# Shaping a nanobody against a DUF1433 protein

The target is a DUF1433 domain-containing protein from Bacillales. Its site is a face of β-strands bearing aromatic, aliphatic and acidic side chains, bordered by largely polar loops.

Target sequence: MLRRILLLVLAALILQGCNDMSKEEKEEIVEKSTESAVQYFKEQKGWNVVINEHEFTDRTDGTEIFLFGYEKGNKDNKVHAMVNFAEGKYEVSLIGFDEDK

Starting nanobody (VHH): QLQLVESGGGLVQPGGSLRLSCEASGSISGINIMAWYRQAPGKQRELVAWILRNGDTGYADSVKGRFTISRDNAKNTVYLQMNSLRPEDTAIYYCAAYIIRNSRVKAHWGKGTPVTVSS

Predicted structure:
């Protein structure tokens, strides 16, 4: 609701880059992407993971975020996931993990 | 400095095949993921296939069963074998390498190789 009102007010503020995301948008992407990644690791590996860091990819290259963490109860098993958040979808594209566990 | 050079693109008829190559040179020891992306006019760049350091592979649903990613470690080269090509596979195909270090990712991209599937 507030965001829609803000968009109307900011229509004249097209001075900002069209590809910049608000803090609220980034927080939502991180939250939803984390949910998708945690579920994916559970389904694909049977692991409960903790996601504790993220990094958005280069903004010119698409709508992807990397998530980082570890297997709960096995912190030496570091994990990562790449999630595509385009079009309001949060699809895990790939995962990776350490092999020395 | 890491460089990626793609080759093997071209014009092919529907039902045909192409094999793309991506040769990596320079600082290659840190690469965790090699991937093929594609971008058609007016569409977002999409991930097509990937191969992890441990050899595990994955594919987008749209290409499963038709495309195969593979790696030749002696040549530092990743391949994308594309079979049963369709007009909707028309795109510029990009090789990407991801170096993941200390919860940071650095992406490197090739220049792309165009693939056109048309009668």
């Amino acid at each position: 609701m507030l965001r829609r009102i803000l968009l109307l007010v900011l229509a004249a503020l097209i001075l900002q880059g069209c590809n910049d995301m608000s803090k609220e948008e980034k927080e939502e992407i991180v939250e939803k992407s984390t949910e998708s990644a945690v579920q994916y690791f559970k389904e694909q590996k049977g692991w409960n993971v903790v996601i504790n860091e993220h990094e958005f990819t280069d903004r010119t290259d698409g709508t992807e975020i990397f998530l980082f963490g570890y297997e709960k109860g096995n912190k030496d098993n570091k994990v990562h996931a790449m999630v595509n958040f385009a079009e309001g979808k949060y699809e895990v594209s790939l995962i990776g993990f350490d092999e020395d566990k | 400095q890491l460089q990626l050079v793609e080759s093997g693109g071209g014009l092919v008829q529907p039902g045909g095949s192409l094999r793309l190559s991506c040769e990596a040179s320079g600082s290659i020891s840190g690469i965790n993921i090699m991937a093929w992306y594609r971008q058609a006019p007016g569409k977002q760049r999409e991930l097509v296939a990937w191969i992890l350091r441990n050899g595990d592979t994955g594919y987008a649903d749209s290409v499963k069963g038709r495309f195969t990613i593979s790696r030749d470690n002696a040549k530092n080269t990743v391949y994308l074998q594309m079979n049963s090509l369709r007009p909707e596979d028309t795109a510029i195909y990009y090789c990407a390498a991801y170096i993941i270090r200390n919860s940071r990712v650095k992406a490197h991209w090739g220049k792309g190789t165009p693939v056109t599937v048309s009668s």

Residues are numbered sequentially along each chain, not by an antibody scheme, and belong to the binder unless marked as the target's. All structures and binding changes come from computational prediction, not measurement. Each mutant is built on, and compared with, the best design so far, called the incumbent.

## The CDR3 loop

K106R and A107E replace neighboring CDR3 residues, neither in lasting contact with the target. Owing to these mutations, the modelled complex strengthens greatly, and both are kept. R106 stays uninvolved, whereas E107 rests against target T57 and hydrogen-bonds to the backbone of target D58. Y37 also gains contact with target T60, and I100 with target F66. The contacts point to the glutamate, though this mutant cannot separate the two.

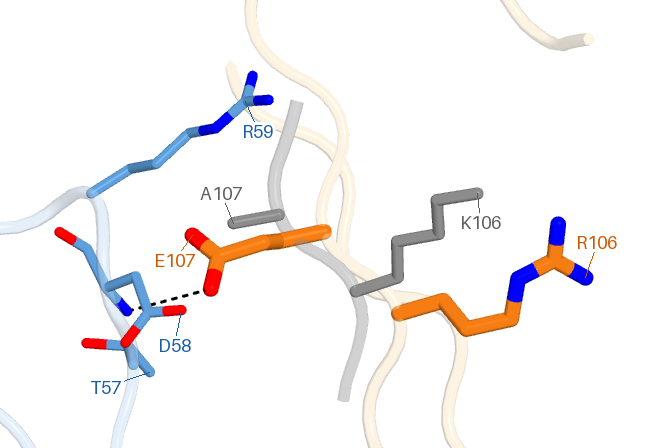
A107E and K106R, with old side chains in gray, new ones in orange, and target T57, D58 and R59 in blue. Only one of the repeated predictions is pictured each time, with dashes for its possible hydrogen bonds; a bond that most other predictions lack is treated as absent in the text.

Y98, also in CDR3, lies against target F66. The mutation Y98D strongly disfavors predicted binding, and the incumbent stands. The aspartate forms a salt bridge with target R59, but both it and I33 are out of contact with target F66. The ion pair probably cannot repay the lost nonpolar packing.

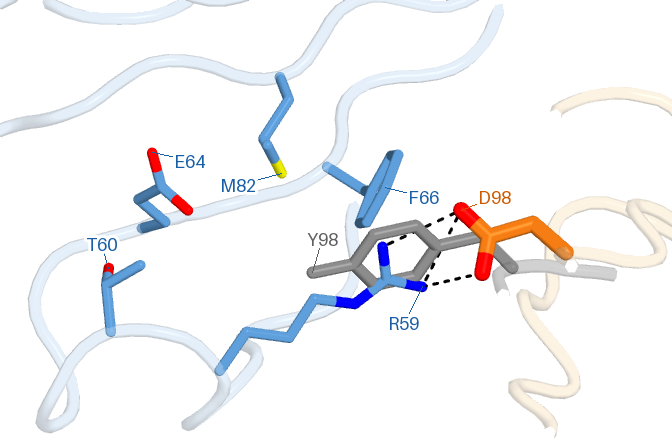
Y98D among target R59, E64, F66 and M82.

Another change is made to this partner of target F66: Y98I. The predicted outcome is a decline, so the tyrosine stays. Isoleucine still touches target F66, but the binder shifts, and E107 loses its backbone hydrogen bond. New salt bridges elsewhere apparently do not compensate, suggesting that hydrophobicity alone is insufficient here.

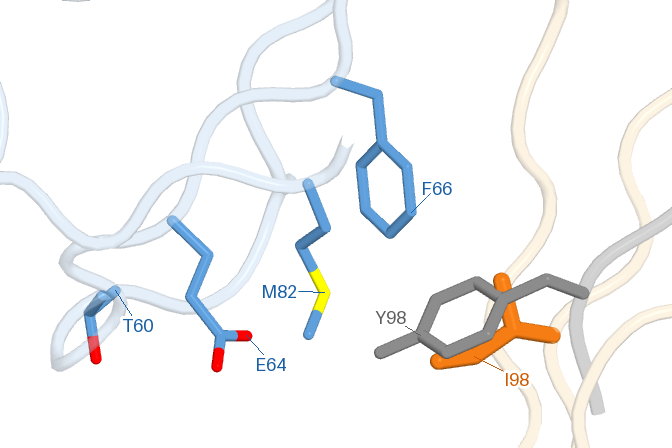
Y98I beside target E64, F66 and M82.

## CDR1 and CDR2 alongside CDR3

N32 in CDR1 grazes target D98 and E99, while R104 in CDR3 brushes target E53, E55 and F68. With N32K and R104M installed, the nanobody is expected to be an inferior binder, and neither is kept. K32 finds no stable partner, M104 remains marginal, and I33 parts from target F66. Removing a positive charge near the target's glutamates may hurt, but either mutation could be responsible.

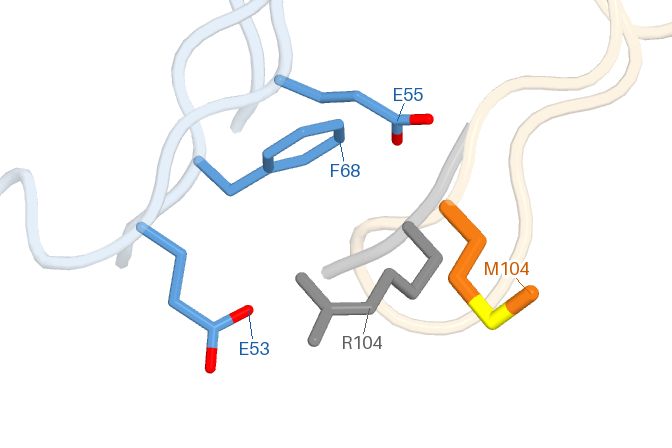
R104M near target E53, E55 and F68.

N32K is next paired with D56F, at a CDR2 position that makes no regular contact. Owing to this pair, the predicted complex weakens sharply, and the incumbent remains. The mutant cannot be placed reliably on the target, so no contacts explain the loss.

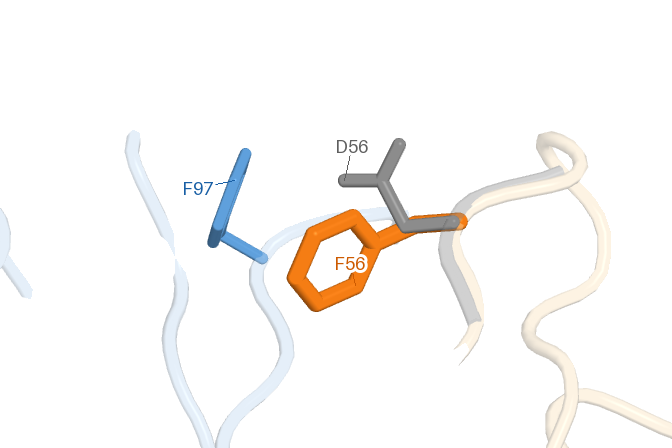
D56F near target F97, with the mutant laid onto the incumbent's pose.

E107 touches target T57 and bonds to the backbone of target D58. Within this binding region, E107W strongly disfavors computed binding and is discarded. No dependable binding geometry emerges. A bulky, uncharged ring is plausibly a poor substitute for a carboxylate beside this polar loop.

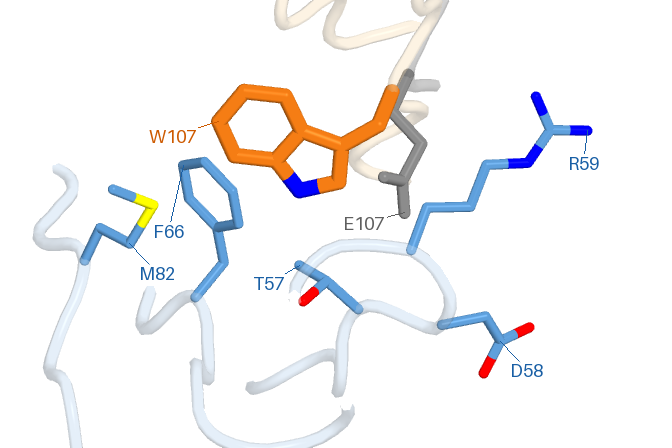
E107W overlaid on the incumbent's pose, near target T57, D58 and R59.

In CDR2, W50 leans on target L94, while R53 contacts target D98, hydrogen-bonds to its backbone and forms a salt bridge with target D100. A double change is made: W50A and R53Y. The predicted outcome is a steep decline, and both are dropped. The resulting pose is uncertain. Giving up a large hydrophobic surface and a charged anchor together is the likely cost.

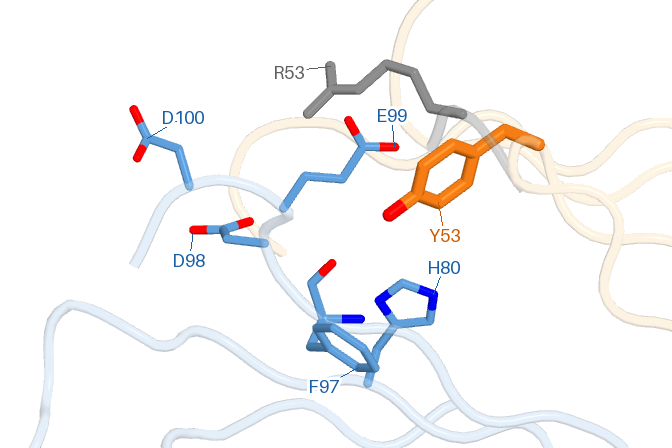
R53Y beside target F97, D98, E99 and D100.

## The strand face and its rim

Y98K puts lysine in place of the tyrosine that meets target F66. With it installed, the nanobody is predicted to be a superior binder and becomes the incumbent. K98 lies along target F66 and M82 and forms a salt bridge with target E64, although E107 now sits near that same acid and loses its backbone bond. Lysine seems to combine what aspartate and isoleucine cannot: a long hydrocarbon stem for packing and a positive tip.

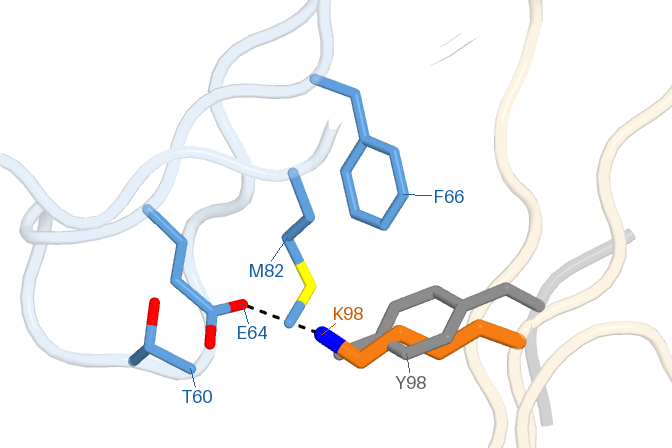
Y98K among target E64, F66 and M82.

N32 has no persistent partner in this incumbent. Owing to the mutation N32L, the modelled complex weakens greatly, so asparagine is retained. The mutant has no trustworthy pose, leaving the cause open, though this edge may prefer a polar residue.

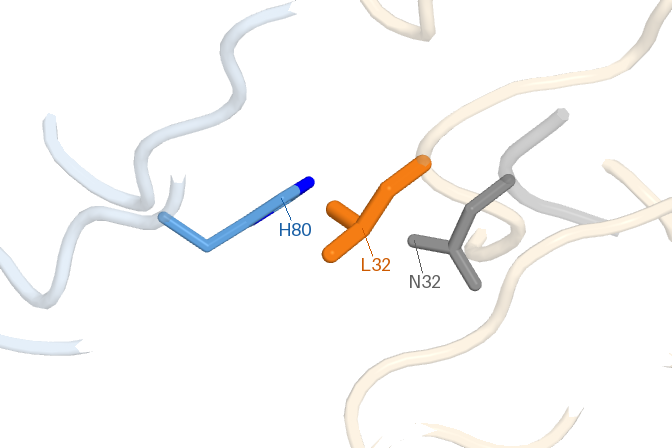
N32L shown with target H80.

V105 nestles against target E55 and F66 and makes a backbone hydrogen bond to the former. Placing V105K in this region heavily disfavors predicted binding, and valine stays. No convincing complex results. Despite the nearby acid, a long charged chain may fit poorly where compact valine sits.

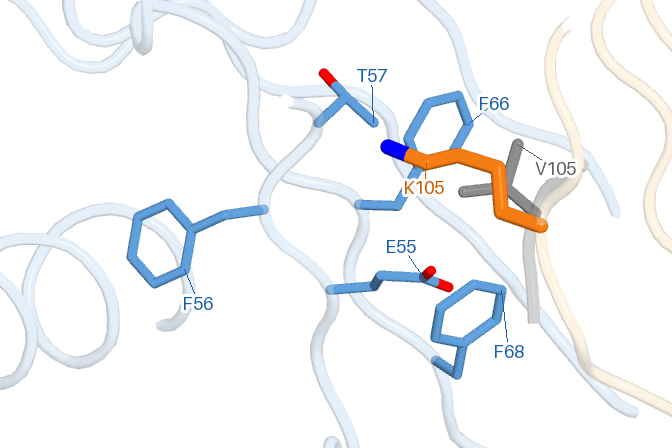
V105K superimposed on the incumbent's pose, with target E55, F66 and F68.

W50 now covers target S93 and L94, and R104 skims target E53, E55 and F68. Both are changed: W50A and R104K. The computed outcome is a decline, and the incumbent holds. A50 hardly reaches target L94, while K104 remains peripheral. Loss of the tryptophan's packing is the more visible explanation, but it is not tested alone.

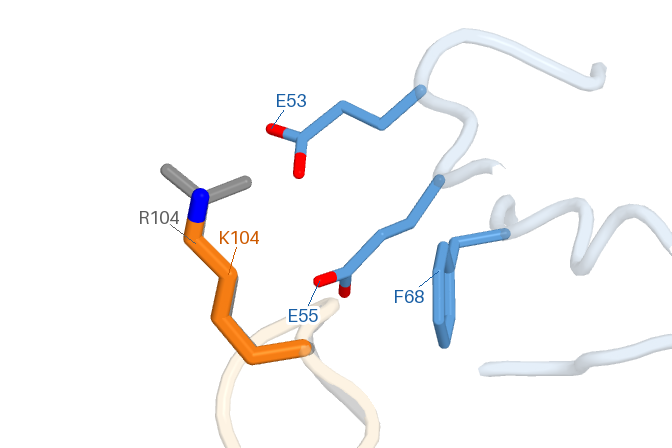
R104K near target E53, E55 and F68.

N32D gives the unpartnered CDR1 position a negative charge with little change in size. With it installed, the nanobody is expected to prove a superior binder, and this mutant takes over as incumbent. D32 forms a salt bridge with target K101, and L47 gains contact with target M82. Charge pairing is the likely benefit, one that neither leucine nor lysine could supply.

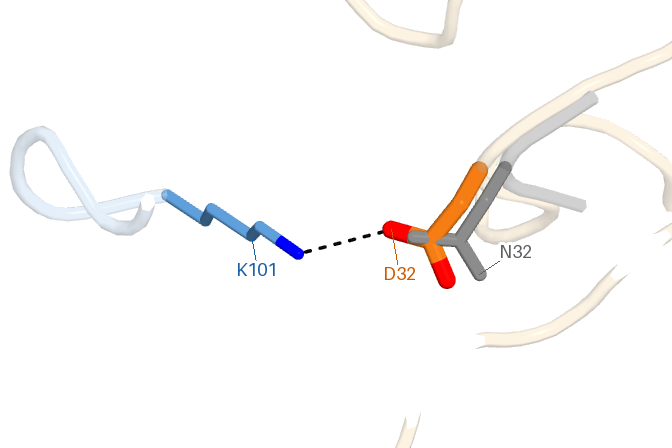
N32D beside target K101.

## The C-terminal side of CDR3

E107 rests on target T57, close to the like charge of target E64. Owing to E107A, which restores the starting residue, the predicted complex weakens substantially, and glutamate is kept. Alanine makes no sustained contact, and Y37 loses target T60. This reversion isolates the value of E107, which appears to outweigh any repulsion.

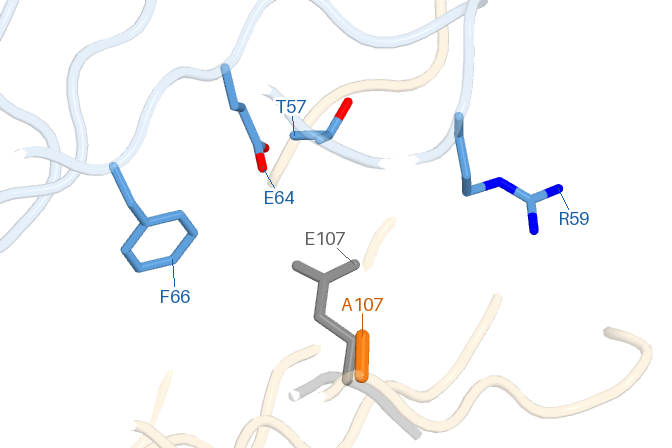
E107A among target T57, R59 and E64.

V105L enlarges the side chain lying against target E55 and F66. This mutation disfavors modelled binding and is not adopted. Leucine preserves the backbone hydrogen bond and the contact with target F66, but no longer packs against target E55. Together with the lysine result, this suggests a preference for valine's short, β-branched shape.

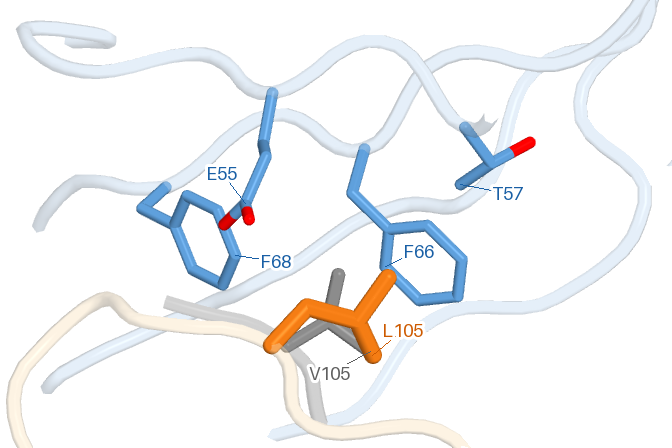
V105L beside target E55, F66 and F68.

A different change is made to the glutamate on target T57: E107S. The predicted outcome is a large decline, leaving the incumbent in place. The mutant's position on the target is unresolved. A short hydroxyl side chain seemingly lacks the necessary reach or charge.

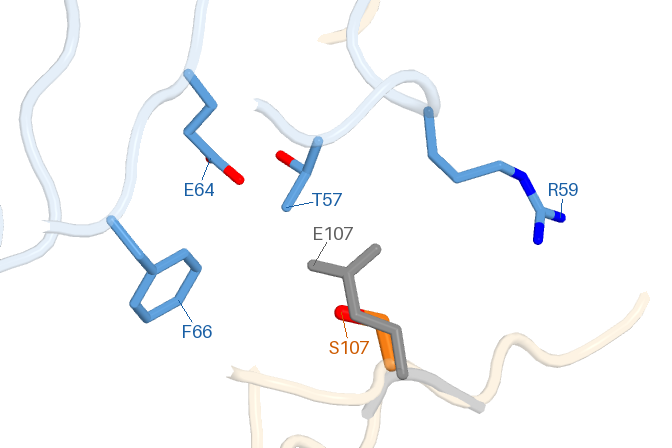
E107S laid onto the incumbent's pose, near target T57, R59 and E64.

R104 makes only glancing contact with target E55 and F68. With R104L installed, the nanobody is predicted to be a far inferior binder, and arginine remains. Leucine grazes the same residues, and S103 and W109 even gain interactions, so the contacts do not explain the result. Longer-range attraction to the target's acidic strand is one possibility.

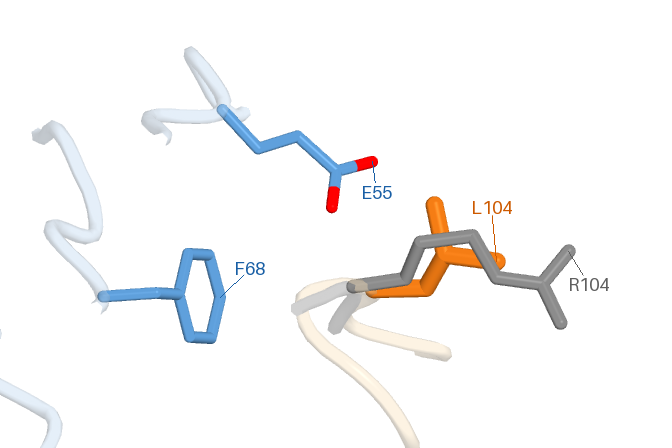
R104L near target E55 and F68.

## What the target asks of a binder

The best design carries N32D, Y98K, K106R and A107E. Its interface is modelled with confidence, and its predicted binding is far better than that of the starting nanobody.

Final sequence: QLQLVESGGGLVQPGGSLRLSCEASGSISGIDIMAWYRQAPGKQRELVAWILRNGDTGYADSVKGRFTISRDNAKNTVYLQMNSLRPEDTAIYYCAAKIIRNSRVREHWGKGTPVTVSS

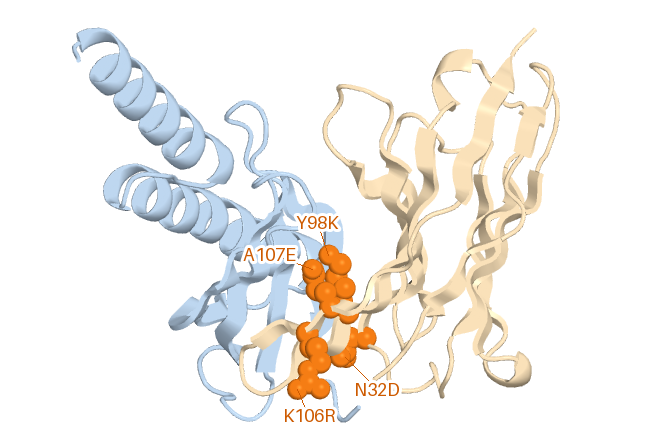
The final complex, with the target in pale blue, the binder in pale orange and the mutated side chains as orange spheres.

The predictions favor nonpolar packing across the strands, supported by well-placed charges. Position 98 does best with lysine, which spans target F66 and M82 and pairs with target E64. Position 107 prefers glutamate at target T57, position 105 a compact valine at target E55 and F66, and position 32 an aspartate facing target K101. I33, Y37 and I100 also line the interface, though their preferences are untested, as is the separate contribution of R106.

The predictions argue against aspartate or isoleucine at 98, alanine, serine or tryptophan at 107, longer side chains at 105, and leucine at 32 or 104. They also favor keeping W50 over target S93 and L94, along with R53, although that evidence comes only from double mutants. Positions 32 and 104 show that a residue with little direct contact can still matter greatly to predicted binding.